Sequence changes in a minibinder against a GCN5 family acetyltransferase

The target is a GCN5 family acetyltransferase from Alphaproteobacteria.

Target sequence: MSLLPEDQITIRNVEDADIASIQEIYADEVLHGVSSWEEIPPDQAEMLNRKNGVVGGGYPYRVAVQDDRVVGYAYASSYRPRPGYRFTVENSIYIHKDARGSGLGRLLLKDLINQCEIRGYRQMIAVIGDSENLPSIAFHQKMGFELAGTIKSIGFKFGRWMDSVLMQRPLNDGSNSLPE

Starting binder, 63 residues: VSEVVQLTSNNVFTERGTRFRLELESSELAYQSIEFFLKEFLREGDITEEDFDELMRQLEALR

Structure prediction before any mutation:
């Protein structure tokens, strides 16, 4: 057995035991944030079902662990169901409120991008609510995303209309070669 | 990141003072994953072109 230096953060595949923590993180965003346009938090059984759908579809679903606690998670999913979109994914990233501002989102997104490149995807879409979420927009810009467009007033939460901001980055060779 | 030692399913990096470990599905993914992260560190300005070139040379030697 070898001793490794102490690591501050581990990023790994999701496990069923993580679902309770994932549900806690997501529920807080549902109740208090604008990054999810749900209004009632799903329970753990529904979150497990969603995880199984993502993993069962061959998409990456990753957790960040610090001090044996899940402090964030990220996964990819189909951008749209029709076959022509099969090389494009949408990312989803959620950070525990106590871990925000620590650079964790950047690490998780880099990991997710790598995982999607391994799987041969060619484009990643970020769907950001709301257009006043300038930190998220800037974060994605630093991660190589470019603004693709803003669809105004298509979300409604907390008694107000919200915009959907679409950002895009290439994965692998992007559109510069045909997929195999 | 100061050196690449071996191609494994567990990869440890230090970025901006934070150590982190990436667990991969298998060691077969190590080369591609390390290469990706080195390219990202370079793009973000966390390592110099000189450091990147040396780290890539070390990575290639393990292949």
């Amino acid at each position: 057995m070898s001793l490794l230096p102490e690591d501050q953060i581990t990023i790994r595949n999701v496990e069923d035991a993580d679902i309770a923590s994932i549900q806690e993180i997501y529920a807080d965003e549902v109740l208090h944030g604008v990054s999810s346009w749900e209004e009632i938090p799903p329970d753990q059984a529904e979150m497990l079902n969603r995880k199984n759908g993502v993993v069962g579809g061959g998409y990456p679903y990753r957790v960040a662990v610090q001090d044996d606690r899940v402090v964030g998670y990220a996964y990819a999913s189909s951008y749209r169901p029709r076959p022509g979109y099969r090389f494009t994914v949408e990312n989803s990233i959620y950070i525990h409120k106590d871990a925000r501002g620590s650079g964790l989102g950047r690490l998780l997104l880099k990991d997710l991008i790598n995982q999607c490149e391994i799987r041969g995807y060619r484009q990643m879409i970020a769907v950001i609510g709301d257009s006043e979420n300038l930190p998220s927009i800037a974060f994605h810009q630093k991660m190589g995303f470019e603004l693709a467009g803003t669809i105004k007033s298509i979300g409604f939460k907390f008694g107000r209309w919200m915009d959907s901001v679409l950002m895009q980055r290439p994965l692998n060779d992007g559109s510069n070669s045909l997929p195999e | 990141v100061s050196e690449v030692v071996q191609l494994t399913s567990n990869n440890v990096f230090t970025e901006r003072g934070t150590r982190f470990r990436l667990e991969l599905e298998s060691s077969e993914l190590a080369y591609q994953s390390i290469e990706f992260f080195l390219k990202e560190f370079l793009r973000e300005g966390d390592i110099t072109e000189e450091d990147f070139d040396e780290l890539m040379r070390q990575l290639e030697a393990l292949r």

All structures and effects on binding described here are computational predictions, and none is a measurement.

Trial 1 makes the change T14D in the second strand of the starting binder, the initial baseline. T14 has no steady contact with the target. The binder bearing T14D is predicted to underperform the baseline by a wide margin. D14 makes no steady contact either, but the neighbouring E15 loses its salt bridges to target R106 and K110, despite some new contacts elsewhere. Threonine suits a strand better than aspartate does, so the cost may be indirect and come from an unsettled strand. The change is dropped.

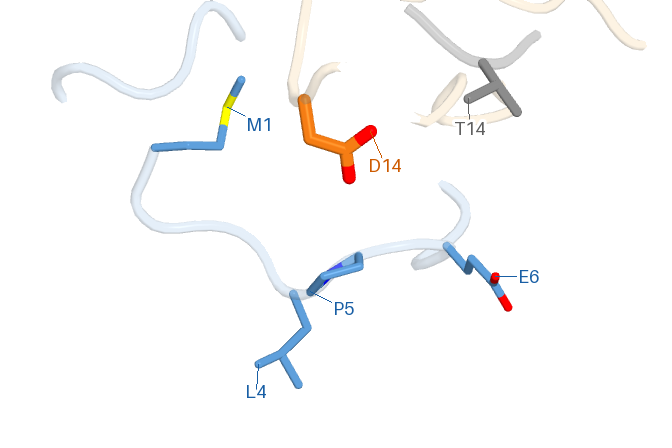
T14D near target M1, L4, P5 and E6, with the old binder laid onto the new pose, the old side chain in gray, the new one in orange and target residues in blue. Dashes in these pictures mark polar contacts in a single prediction; some don't hold up in repeat predictions, and the text doesn't count them.

Trial 2 tests F20I/E28D/Y31S. F20, in the binder's third strand, rests against target I9 and L107, while E28 and Y31, in its first helix, have no lasting target contacts. The prediction is for tighter binding than the baseline. I20 keeps the same hydrophobic partners, and D28 and S31 stay out of contact. Binder R19 adds a backbone hydrogen bond to target D7 and packs against Q8, and binder F41 reaches target K110, although binder E15 loses its salt bridge there. Isoleucine may help the binder's strand pair with the target's, but the effects of the three changes cannot be separated. All three enter the baseline.

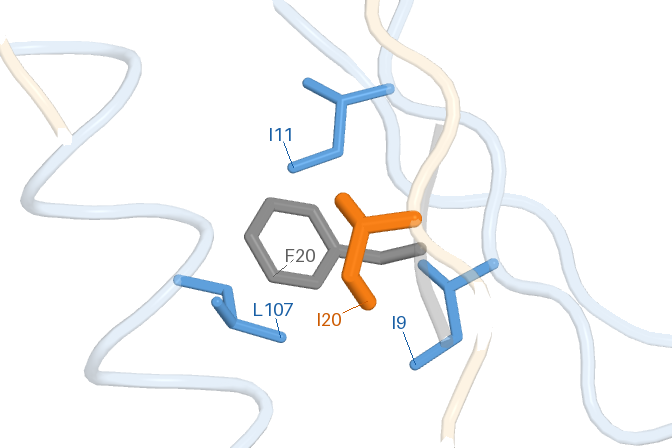
F20I with target I9, I11 and L107.

Trial 3 tests I20V/L24K/E44M. Binder I20 contacts target I9 and L107, the loop residue L24 grazes target R62 and Q115, and E44, in the first helix, forms salt bridges with target R106 and K110. Together these changes greatly weaken predicted binding. The binder cannot be placed on the target with confidence, so the new contacts are unknown. Plausible causes include the lost negative charge at position 44, a lysine close to target R62 and a smaller side chain at position 20. The baseline stands.

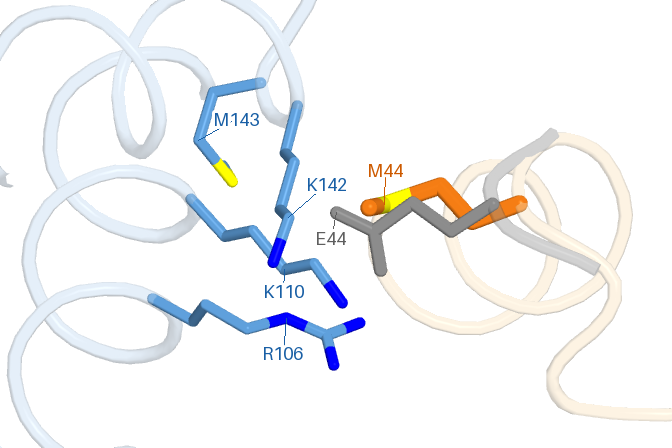
E44M with target R106, K110, K142 and M143.

Trial 4 tests T8V in the binder's first strand, where T8 does not engage the target. Against the baseline, the T8V variant wins on predicted affinity. V8 does not engage the target either, so the contacts do not explain the gain. Valine has a similar shape without the hydroxyl and may stabilise the binder's own sheet. The change is carried forward.

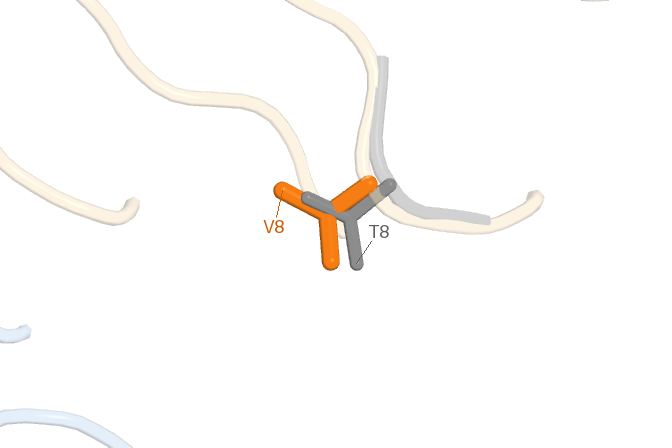
T8V, with no target residue near enough to be drawn.

Trial 5 tests E15F in the second strand. In the current baseline, binder E15 no longer holds any steady target contact. The binder bearing E15F is predicted to outperform the baseline. F15 packs against target L107, binder F13 and F41 now do the same, and binder E44 gains a backbone hydrogen bond with target K142. The likely reason is that an aromatic ring completes a hydrophobic cluster around L107, which a charged glutamate serves poorly. E15F joins the baseline.

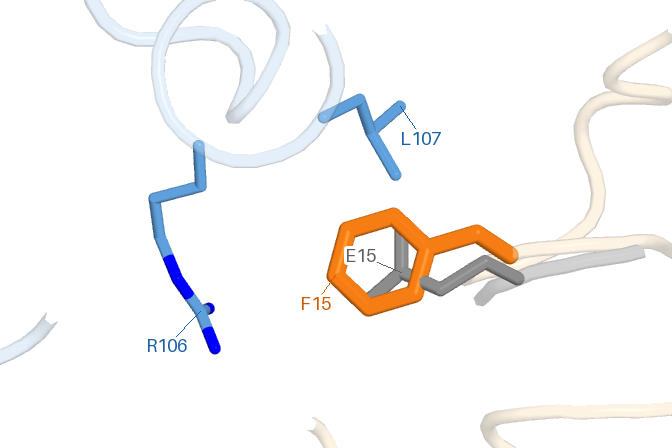
E15F with target R106 and L107.

Trial 6 tests F36I/E44D/D46A. F36, in the binder's first helix, lies across target K110, I113 and N114. Binder E44 pairs with target R106 and K110 and also contacts K142, while the loop residue D46 forms a salt bridge with R106. This binder is expected to be far looser than the baseline. I36 reaches only N114, D44 keeps the salt bridges but loses K142, and A46 has no steady partner. The shorter side chains probably cover too little of the target, though their separate costs are unknown. None is kept.

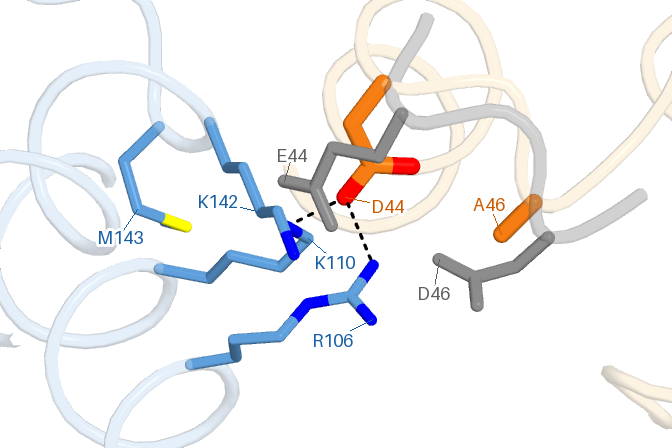
E44D and D46A with target R106, K110, K142 and M143.

Trial 7 tests I20W/L24E/L62F. Binder I20 sits against target I9 and L107, L24 lightly brushes target R62 and Q115, and L62, in the binder's second helix, has no steady target contact. The changes leave predicted binding about as it is. W20 extends the packing to target I11 and L104. E24 forms a salt bridge with target R62 and a hydrogen bond with Q115, but lies near the like-charged D111, and F62 remains unengaged. Binder E25, R43 and E44 lose hydrogen bonds to the target, so gains and losses may cancel. The baseline is retained.

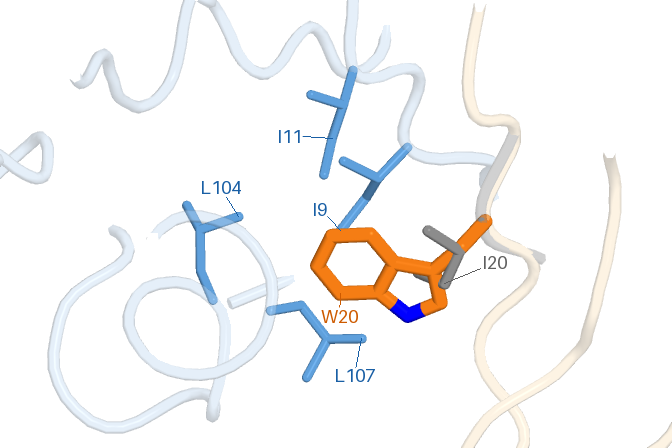
I20W with target I9, I11, L104 and L107.

Trial 8 tests S27G in the binder's first helix, where S27 has no steady contact with the target. Against the baseline, the variant ties on predicted affinity. G27 also has no target partner. Glycine often destabilises a helix, but may be tolerated this close to its start. The change is not adopted.

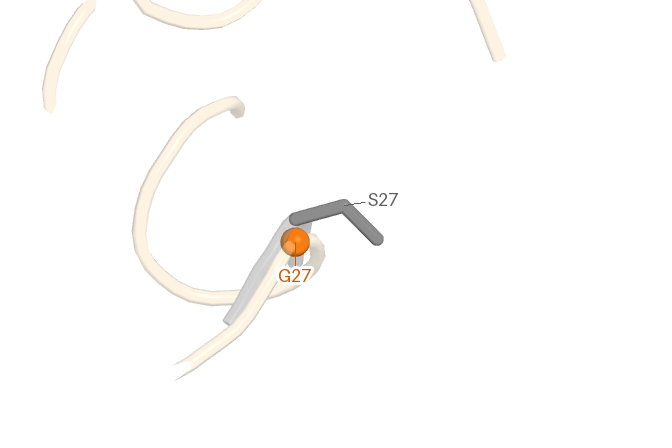
S27G, with no target residue within drawing range.

Trial 9 tests S33N/E44Y/D46E. S33, in the binder's first helix, hydrogen-bonds to target N114. Binder E44 engages target R106, K110 and K142, and D46 pairs with R106. The binder bearing these changes is predicted to fall far short of the baseline. N33 hydrogen-bonds to target D111 and N114, and E46 keeps the R106 salt bridge. Y44 packs against target K142, M143 and G144 but cannot form salt bridges. Binder L29 also loses target I118, and E25 and R43 lose hydrogen bonds. The missing charge at position 44 is a plausible cause, though the larger residue at 33 may also shift the helix. The set is discarded.

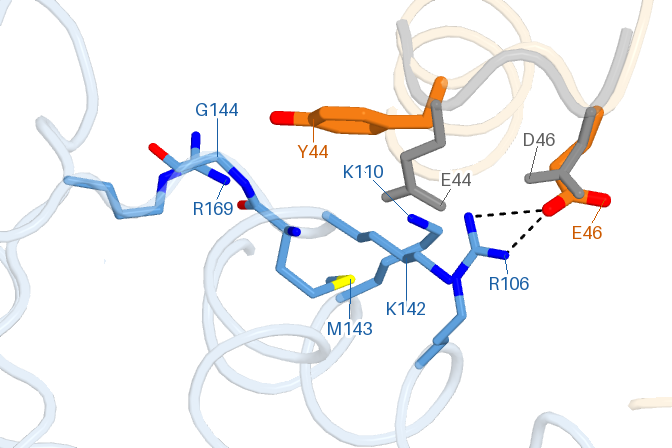
E44Y and D46E with target R106, K110, K142, M143, G144 and R169.

Trial 10 tests E3F in a loop near the binder's N-terminus, where E3 makes no lasting target contact. Predicted binding is on par with the baseline. F3 finds no steady partner, which suggests that an added aromatic ring is of little use without a surface to cover. The baseline keeps E3.

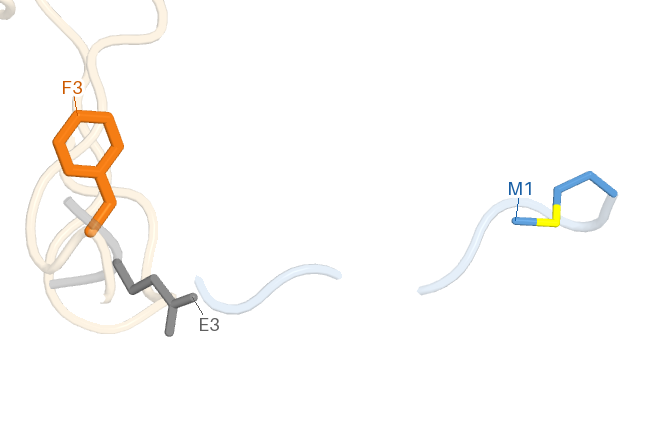
E3F with target M1.

Trial 11 tests L22V/S33N/F37P. L22, in the binder's third strand, packs against target I11. In the first helix, S33 hydrogen-bonds to target N114 and F37 rests on target K110 and D111. The changes sharply weaken predicted binding. Only glancing contacts remain at these positions: V22 with target I11, R62 and D111, N33 with I118, and P37 with K110. Proline removes the aromatic ring and probably distorts the helix, while valine shortens the strand's reach, and either could contribute. The changes are dropped.

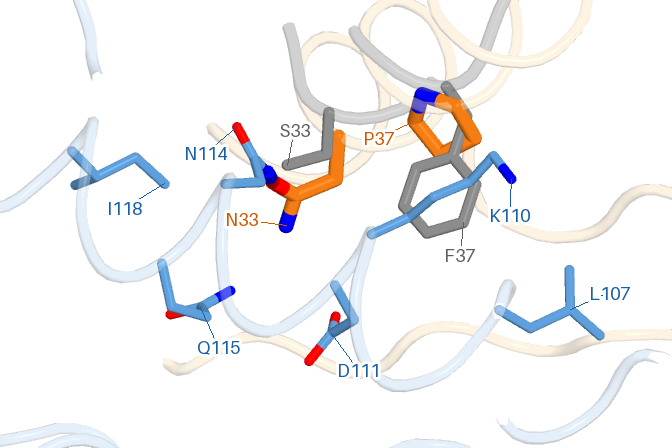
F37P and S33N with target L107, K110, D111, N114, Q115 and I118.

Trial 12 tests L24N/F36L/E44A. Binder L24 only skims target R62 and Q115, F36 covers target K110, I113 and N114, and E44 engages target R106, K110 and K142. Against the baseline, this variant loses on predicted affinity. N24 hydrogen-bonds to target Q115, but L36 retains only N114 and A44 just grazes R106. Binder F13 and F15 also come away from target L107. A new salt bridge from binder E40 to target R106 may partly make up for the missing glutamate. The baseline is unchanged.

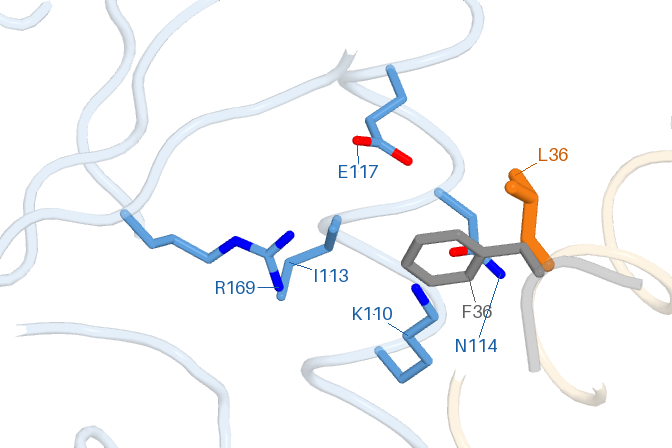
F36L with target K110, I113, N114, E117 and R169.

Trial 13 tests T14R/S33I/F36Y. Binder T14 has no steady target contact, S33 hydrogen-bonds to target N114, and F36 lies on target K110, I113 and N114. The binder bearing these changes is predicted to perform much worse than the baseline. R14 brushes target E6, and I33 trades the hydrogen bond for packing against target N114 and I118. Y36 keeps K110 and N114 but loses I113, and binder E44 loses its backbone hydrogen bond with target K142. The bulkier residues may seat the helix less well, and replacing T14 may again disturb the strand. None is carried forward.

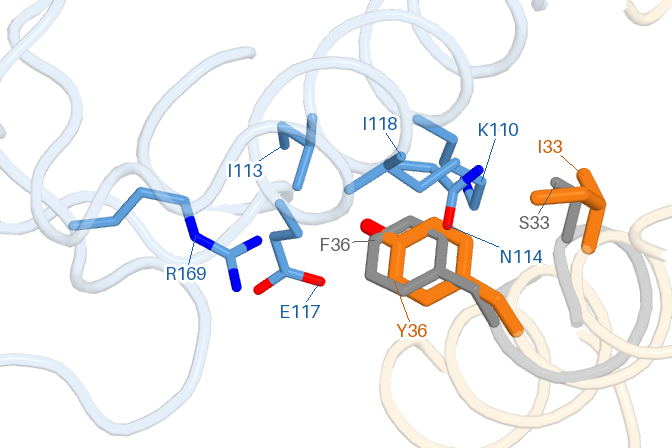
F36Y and S33I with target K110, I113, N114, E117, I118 and R169.

Trial 14 tests R19S in the third strand. Binder R19 packs against target Q8 and pairs with I9 through the backbone. The binder is expected to hold about as tightly as the baseline. S19 preserves these contacts and adds a backbone hydrogen bond to target D7. This position appears to act mainly through its backbone, with little need for a long, charged side chain. The baseline keeps R19.

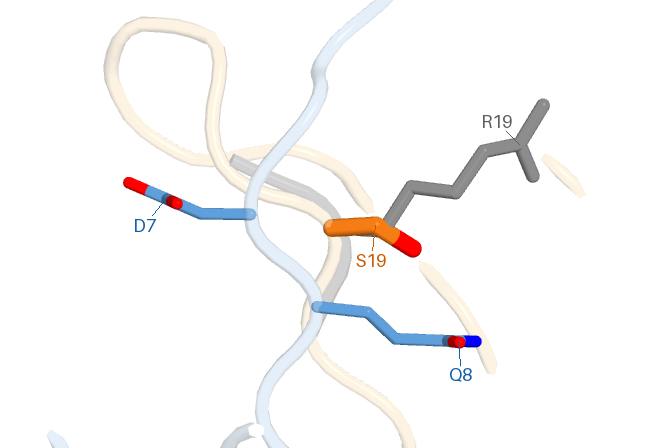
R19S with target D7 and Q8.

Trial 15 tests E25P in the loop before the binder's first helix, where E25 hydrogen-bonds to target N13. The change leaves predicted binding essentially as it is. P25 has no steady target contact, so the hydrogen bond appears dispensable, perhaps because water satisfies it equally well. The change is not adopted.

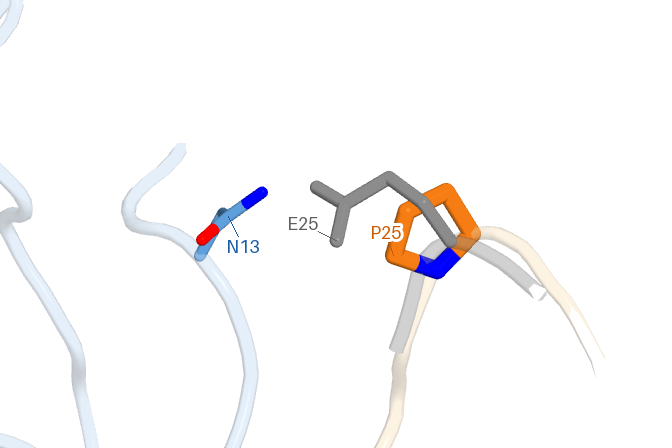
E25P with target N13.

The best design overall is the baseline set in trial 5, carrying T8V/E15F/F20I/E28D/Y31S. Its interface is modelled with confidence, and its predicted binding is far better than that of the starting binder.

Final binder: VSEVVQLVSNNVFTFRGTRIRLELESSDLASQSIEFFLKEFLREGDITEEDFDELMRQLEALR

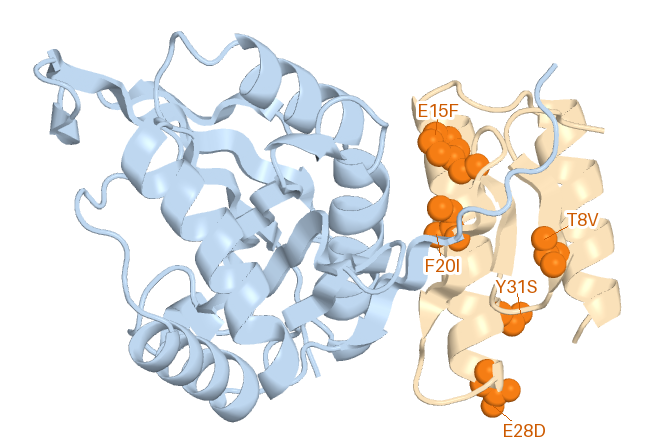
The whole final complex, with the target in pale blue, the binder in pale orange and side chains that differ from the start as orange spheres.

For this target, the predictions favor a binder that pairs one strand with the target's I9 to I11 segment and lays a helix across its K110 to I118 surface. Binder positions 19, 21 and 23 supply the backbone hydrogen bonds. Hydrophobic side chains at 20 and 22 cover target I9 and I11, and phenylalanines at 13, 15 and 41 join I20 around target L107, with F15 supported by a single change. Along the binder helix, the favored pattern is a small polar residue at 33 for target N114, phenylalanines at 36 and 37 against target K110 and its neighbours, and acidic residues at 44 and 46 for the basic patch of target R106 and K110. Glutamate at 44 also reaches target K142.

The predictions argue against aspartate at binder position 14, and support valine at 8, although neither position contacts the target steadily. Every variant that replaces S33, F36 or E44 fares worse, as does the one with proline at 37, but each carries several changes, so these cautions are less certain. Binder positions 3, 19, 25 and 27 tolerate the substitutions tried, with no predicted gain.